# Interface substitutions in a minibinder against the acetyl transferase YoaA

Target, alanine acetyl transferase (YoaA) from Loigolactobacillus: MKFELYHPMMSTNYTLDWLTQTPLKQIKAALPSQSSMTATAQQINQAMQLIMHNQALIWGITHRQTKTFCGIVRLDISPDQQATLKFSYRQQTLTLAAQLEIIAYLAAFTFKQLKLQRFVVNTANSAVGLRRQLLTQNYSPSKEKIYLIKNK

Starting minibinder, 71 residues: SDDDDDRLEELYQEALREYKRAVRRLFREYGDFDEIRRLPRDRRREAEREYMRIMEDYFADLSAIIAAFAQ

Backbone model:
């Protein structure tokens, strides 16, 4: 199945869609770097290339009720049947509750739709408390403590 | 400049609108992405090929826009 077909994705409160669906000015304002508009467009095109080559799924996160762009979630797909999730966002735009909701949604997607064996969360630069919450939800730490692993 | 940024955004939005029209035509014939996944093999492959053509055209448009502004 082609990764291009996995959008939009709808959790309870958030829409995950290609970054091309969000105006460039909004993405530029929400990213942690101070990239130019051209550099922002280049980053979006690079994300689309990865999706078209089945290497990653990369979505912009929008809070549906407020229509607020909250950041980016990336799911890297490895040959060993593992998906690795990482968030990118500016300041406190993506709350702990949002991260937990999206993680639960994408874990189910990973196991049920992608039919993979392992789901990994990279907790670097995640919300305060995320690691603690996930450890209560059948995630196990890796040797590189920032990675939390859930098996199918 | 602000004028260049506004023009880049305008061109990106035009490319997006063209993409959305092409996807609406695809959906009218085959159904949405969930329905396409459940089509019989020959119809599903046909829909996937058409979507890939739509994506290739869209990405070519985006790439051309960036090339014009990166110079």
């Amino acid at each position: 199945m082609k990764f291009e077909l996995y959008h939009p994705m709808m959790s309870t409160n958030y829409t995950l869609d290609w970054l091309t669906q969000t105006p460039l000015k909004q993405i530029k304002a929400a990213l942690p770097s101070q990239s130019s508009m051209t550099a922002t467009a280049q980053q979006i095109n690079q994300a689309m290339q990865l999706i078209m080559h089945n290497q990653a799924l990369i979505w912009g996160i929008t809070h549906r009720q407020t229509k607020t762009f909250c950041g980016i979630v990336r799911l890297d797909i490895s040959p060993d049947q593992q998906a690795t999730l990482k968030f990118s966002y500016r300041q406190q735009t993506l709350t702990l509750a949002a991260q937990l909701e999206i993680i639960a949604y994408l874990a189910a997607f990973t196991f049920k739709q992608l039919k993979l064996q392992r789901f990994v969360v990279n907790t670097a630069n995640s919300a305060v408390g995320l690691r603690r919450q996930l450890l209560t939800q059948n995630y196990s730490p890796s040797k590189e403590k920032i990675y939390l692993i859930k098996n199918k | 400049s602000d004028d260049d940024d506004d023009r880049l955004e305008e061109l990106y939005q035009e490319a997006l609108r063209e993409y959305k029209r092409a996807v609406r035509r695809l959906f009218r014939e085959y159904g949405d992405f969930d329905e396409i996944r459940r089509l019989p093999r020959d119809r599903r492959r046909e829909a996937e090929r058409e979507y890939m053509r739509i994506m290739e055209d869209y990405f070519a448009d985006l790439s051309a826009i960036i090339a014009a502004f990166a110079q």

The site was largely helical and comprised the target's N-terminus, its Leu19–Lys25 segment and the stretch from Met37 to His53. Binder helix 1 lay against target Pro23, Leu24, Lys25 and Met37, helix 2 reached Leu5, and helix 3 ran from the N-terminal residues across Met52 and Asn45. All structures and binding outcomes were computed predictions, and none was measured.

Each variant was compared with the baseline, meaning the best design so far.

## Helices 1 and 3 around target Thr20–Lys25

Carrying Tyr58Leu in helix 3, the binder was predicted to bind less well than the starting baseline. Both side chains rested against target Thr20, but binder Tyr12 lost contact with target Ala41 and binder Leu16 moved from target Gln21 to Thr20. Leucine may have filled the space less well than an aromatic ring, and it was not kept.

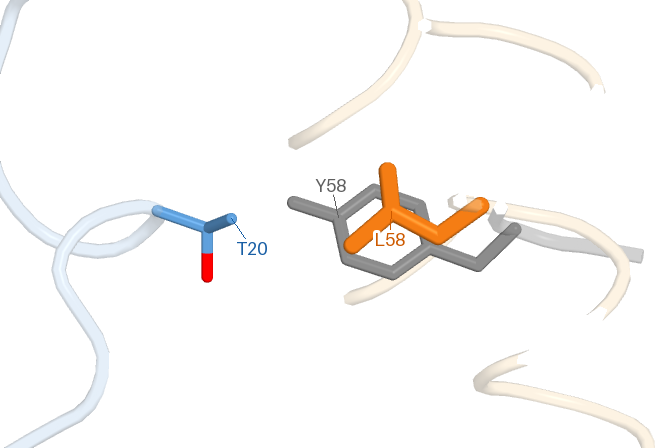
Tyr58Leu beside target Thr20, with the old side chain in gray, the new one in orange and the target residue in blue. In every panel, a dashed line is a polar contact in that particular model; the text goes by what most predictions agree on, which may be fewer bonds.

Glu9Arg, in helix 1, was a large regression in modelled binding. The glutamate had lain against target Pro23 and Leu24 and hydrogen-bonded to the backbone of Leu24 and Lys25. With arginine, the binder could not be placed reliably. A carboxylate can accept hydrogen bonds from backbone amides, whereas arginine cannot and would bring positive charge near target Lys25, which probably explained the loss. Glu9 was retained.

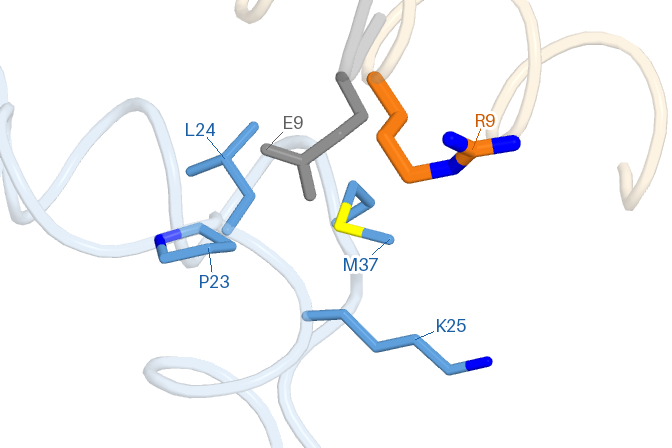
Glu9Arg with target Pro23, Leu24, Lys25 and Met37.

The computed verdict on Tyr19Gln, also in helix 1, was essentially unchanged binding. The tyrosine had only grazed target His7 and Gln21, and glutamine made no lasting contact. Elsewhere, binder Ser63 gained a hydrogen bond to target Asn45 while binder Tyr51 lost one to target His7, changes that may have offset each other. The baseline stood.

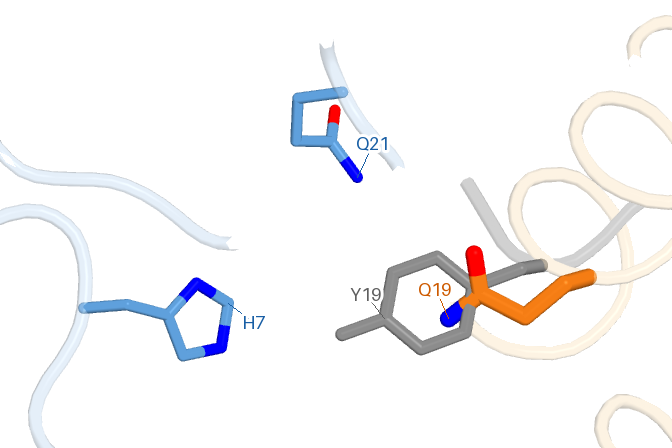
Tyr19Gln with target His7 and Gln21.

Predicted affinity for the Ile54Leu variant stayed about the same. Neither isomer engaged the target steadily from this helix 3 position, so the exchange had little apparent bearing on the interface and was not adopted.

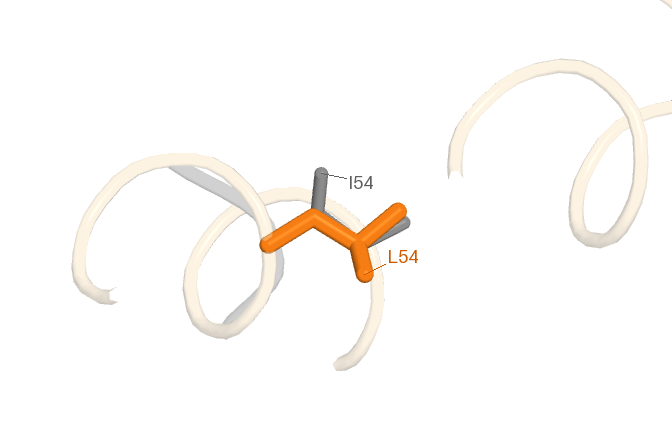
Ile54Leu, with no target residue near enough to draw.

In modelled binding, the Gln13Met variant was impaired, and it was set aside. This helix 1 glutamine had brushed target Pro23, while methionine found no stable partner. Binder Tyr12 and Leu16 actually gained contacts, with target Ile44 and Thr20 respectively, so the contacts did not explain the decline.

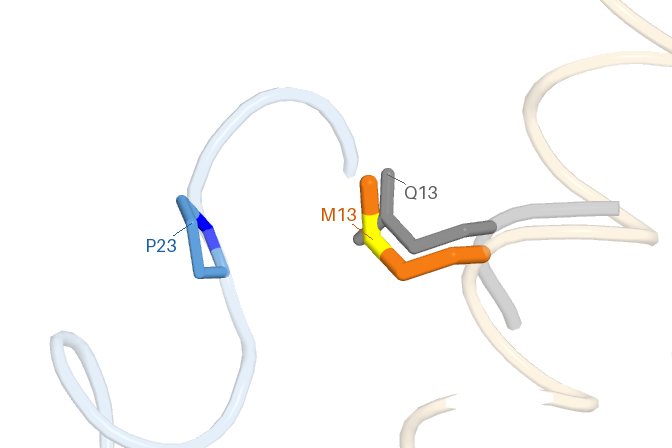
Gln13Met beside target Pro23.

With Glu9Leu in helix 1 and Phe33Gln in helix 2, the binder was predicted to be greatly impaired. Leu9 touched target Leu24, Lys25 and Met37 but lacked the glutamate's backbone hydrogen bonds, and the salt bridge from binder Asp6 to target Lys25 disappeared. Residue 33 left target Leu5 for His7, hydrogen-bonding to its backbone. Neither substitution was isolated here, although the Glu9Arg result pointed to the missing carboxylate. Both were discarded.

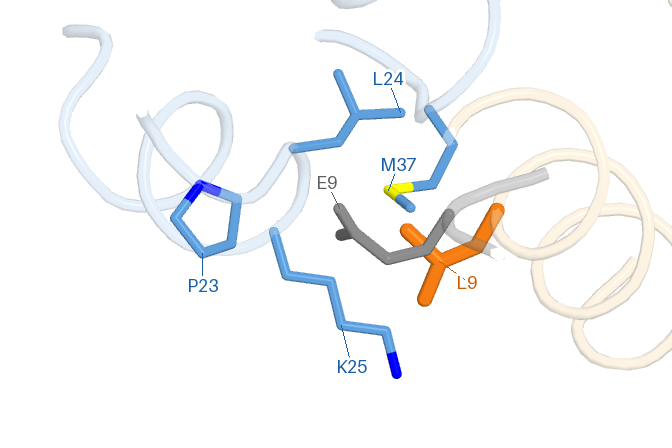
Glu9Leu with target Pro23, Leu24, Lys25 and Met37.

Tyr58Phe was a predicted improvement and became the new baseline. Without its hydroxyl, the ring touched target Thr20 only lightly. Binder Leu16 shifted from target Gln21 to Thr20, binder Leu8 from target Leu24 to Thr38, and binder Phe33 reached target Met1. Some of these shifts had also accompanied poorer variants, so they were an incomplete explanation. Taken with Tyr58Leu, the result suggested a preference for an aromatic ring without a polar tip.

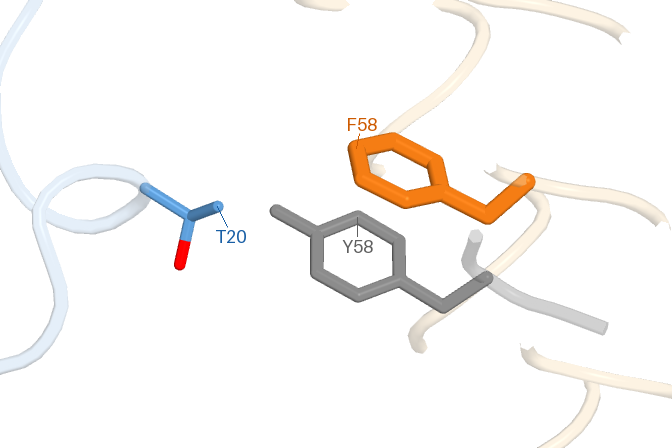
Tyr58Phe beside target Thr20.

## The target's N-terminus and the interface rim

The modelled verdict on Asp2Glu with Glu48Ile was sharply reduced binding. In helix 1, Glu2 formed a salt bridge to target Lys25 that the shorter aspartate had not made. In helix 3, Ile48 lay against target Met1 as the glutamate had, while binder Tyr51 lost its contact with that methionine. These changes neither explained so large a loss nor identified the substitution responsible, and the pair was dropped.

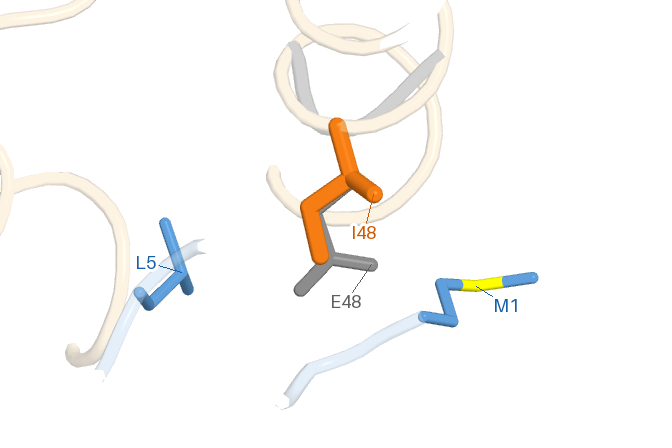
Glu48Ile with target Met1 and Leu5, the old binder superimposed on the new pose.

Expected affinity stayed roughly level with Tyr51Met in helix 3. The tyrosine had leaned on target Met1 and Glu4, whereas the flexible methionine met target Phe3. Binder Phe58 also took over contact with target Met48 from binder Phe59. One set of contacts appeared to replace another of similar value, and the baseline was left alone.

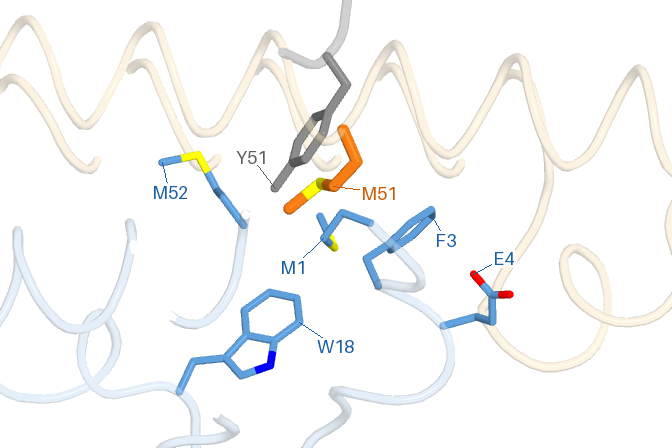
Tyr51Met among target Met1, Phe3, Glu4, Trp18 and Met52.

In predicted binding, the variant combining Tyr19Gln and Val23Lys was improved, and both helix 1 substitutions entered the baseline. Tyr19 had skimmed target Trp18, but Gln19 had no steady partner, nor did either residue at position 23. The backbone of binder Phe59 gained a hydrogen bond to target Asn45, while binder Met55 lost contact with target Met48. Polar side chains may have suited these peripheral positions and helped indirectly. Tyr19Gln had been neutral on an earlier baseline, but Val23Lys was not tested alone, so the credit belonged to the pair.

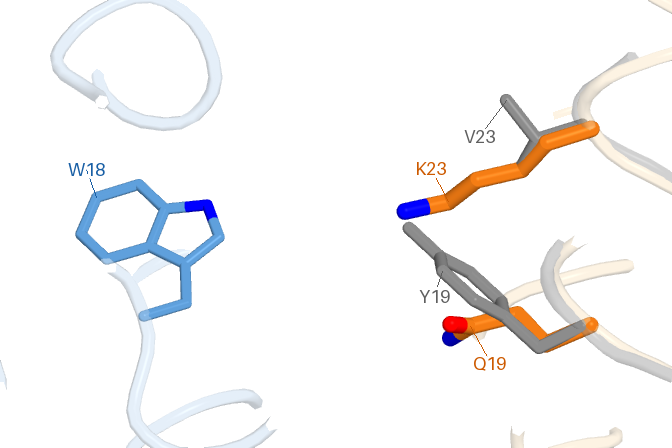
Tyr19Gln and Val23Lys with target Trp18.

## Side chains facing target Thr20, Leu24 and Ala41–His53

Carrying Met52Ala in helix 3, the binder was about unchanged in computed binding. Its methionine had nestled against the target's own Met52, which alanine scarcely reached, and the hydrogen bond from binder Phe59 to target Asn45 was lost. Neither the long side chain nor that bond therefore seemed essential. The substitution was not carried forward.

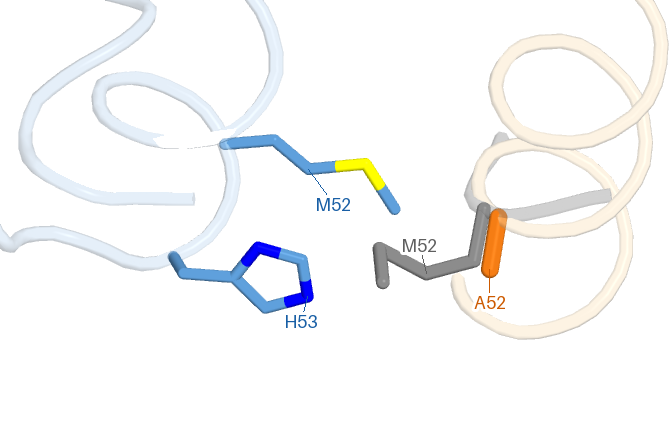
Binder Met52Ala with target Met52 and His53.

The reversion Phe58Tyr was a predicted step back from the baseline. Both rings made only glancing contact with target Thr20. The bond between binder Phe59 and target Asn45 vanished again, though Met52Ala had tolerated that loss. The hydroxyl may have been costly to accommodate without a hydrogen-bonding partner on the target, and Phe58 stayed.

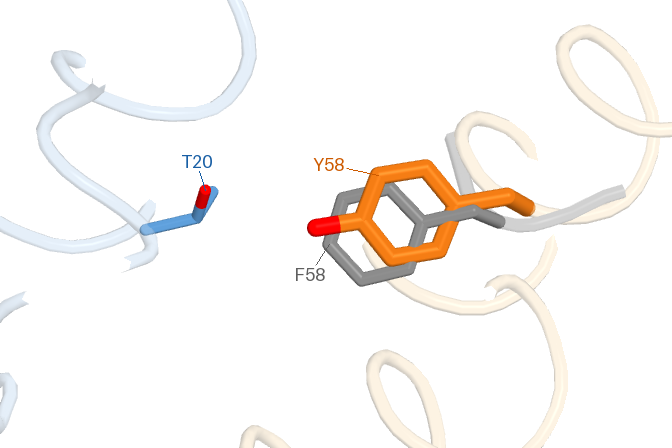
Phe58Tyr beside target Thr20.

For Tyr12Leu in helix 1, the computed verdict was greatly reduced binding. Tyrosine had pressed against target Leu24, whereas leucine only grazed Leu24 and Ala41. Contacts changed widely: binder Leu8 moved from target Thr38 to Leu24, binder Leu16 and Lys20 engaged target Gln21, and binder Phe33 lost target Met1. The large ring plausibly helped seat the helix, and it was retained.

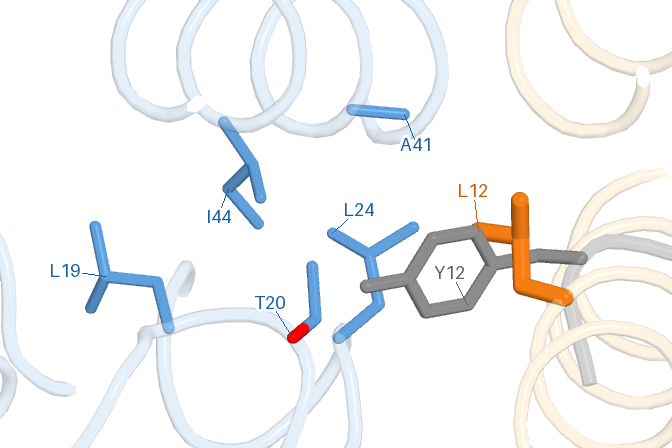
Tyr12Leu among target Leu19, Thr20, Leu24, Ala41 and Ile44.

Predicted affinity fell steeply when Phe58Tyr was combined with Phe59Leu in helix 3. Tyr58 settled against target Thr20, and Leu59 still met target Asn45, Met48, Gln49 and Met52. However, target Asn45 lost both its hydrogen bond to the residue 59 backbone and its contact with binder Leu62. Because Phe58Tyr alone had cost less, Phe59Leu probably added to the loss, perhaps by covering this surface less fully. Neither was kept.

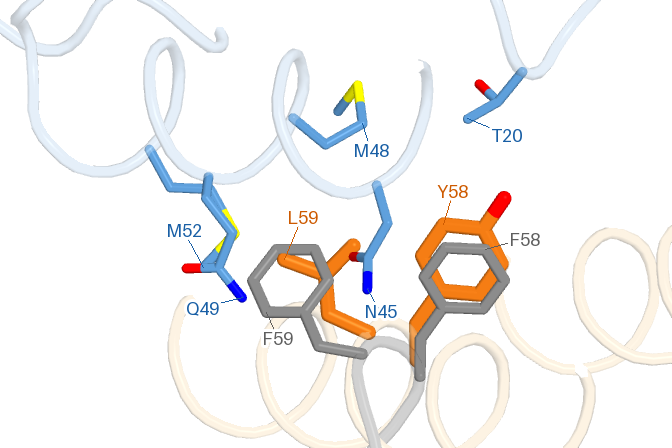
Phe58Tyr and Phe59Leu with target Thr20, Asn45, Met48, Gln49 and Met52.

## Helix 3 away from the target, and helix 2

In modelled binding, Ile54Leu was again essentially unchanged when tested on the current baseline. As before, neither side chain held a steady contact with the target, and isoleucine remained.

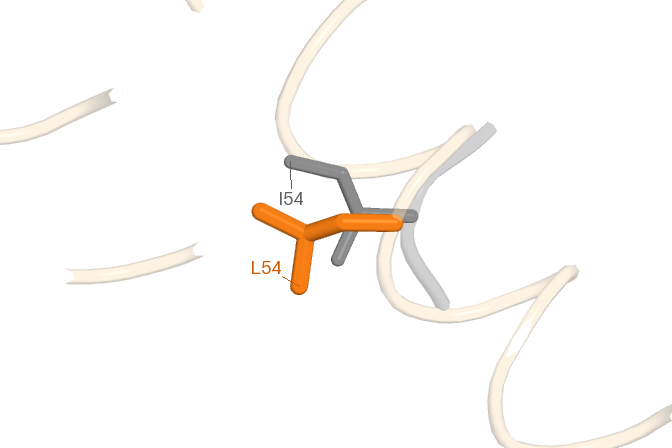
Ile54Leu, with no target residue within drawing range.

Carrying Phe33Gln alone, the binder was predicted to bind about as well as the baseline, which was kept. Glutamine preserved the contact with target Leu5 but not with Met1, while binder Phe58 gained contact with target Thr20 and Met48. This tolerance, although seen on a later baseline, supported Glu9Leu as the main cause of the loss in the earlier pair.

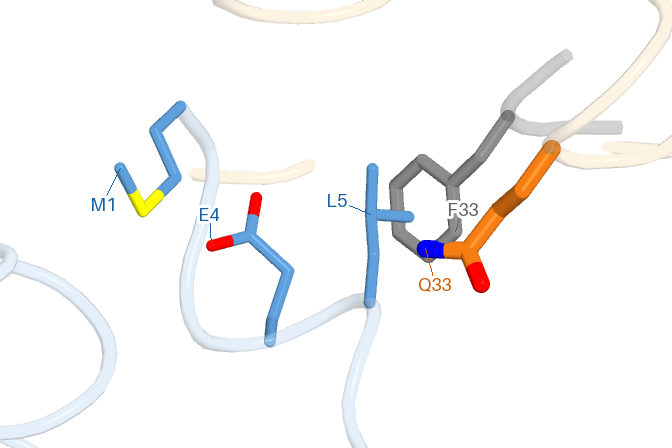
Phe33Gln with target Met1, Glu4 and Leu5.

## The whole interface

The best design carried Tyr19Gln, Val23Lys and Tyr58Phe. Its interface was modelled with confidence, and its predicted binding was far better than that of the starting design.

Final sequence: SDDDDDRLEELYQEALREQKRAKRRLFREYGDFDEIRRLPRDRRREAEREYMRIMEDFFADLSAIIAAFAQ

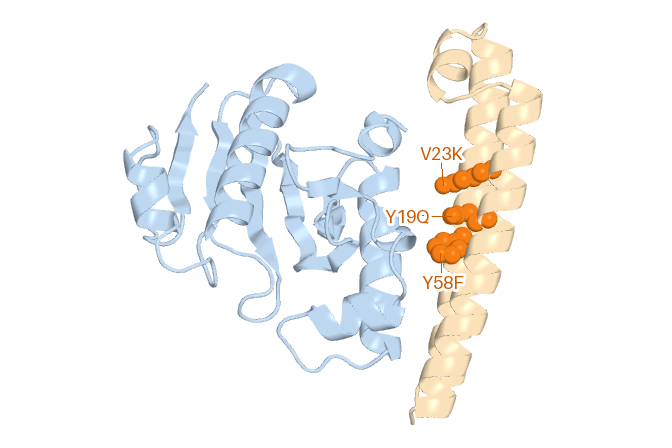
The final complex, with the target in pale blue, the binder in pale orange and the Tyr19Gln, Val23Lys and Tyr58Phe side chains as orange spheres.

On binder helix 1, the predictions favored a glutamate at position 9 to hydrogen-bond with the backbone of target Leu24 and Lys25, and a large aromatic residue at 12 against target Leu24. On helix 3, they favored phenylalanine at 58, near target Thr20, and probably at 59, across the target's Asn45–Met52 surface. Away from direct contact, they favored polar glutamine and lysine together at binder positions 19 and 23, while positions 33, 51, 52 and 54 tolerated the replacements tried.

The predictions argued against methionine at binder position 13 and against pairing Glu2 with Ile48, for reasons the contacts left unclear. The more interpretable changes to avoid were removing the carboxylate at 9, adding a hydroxyl to the ring at 58, and trading the rings at 12, 58 or 59 for leucine, even where leucine reached the same target residues.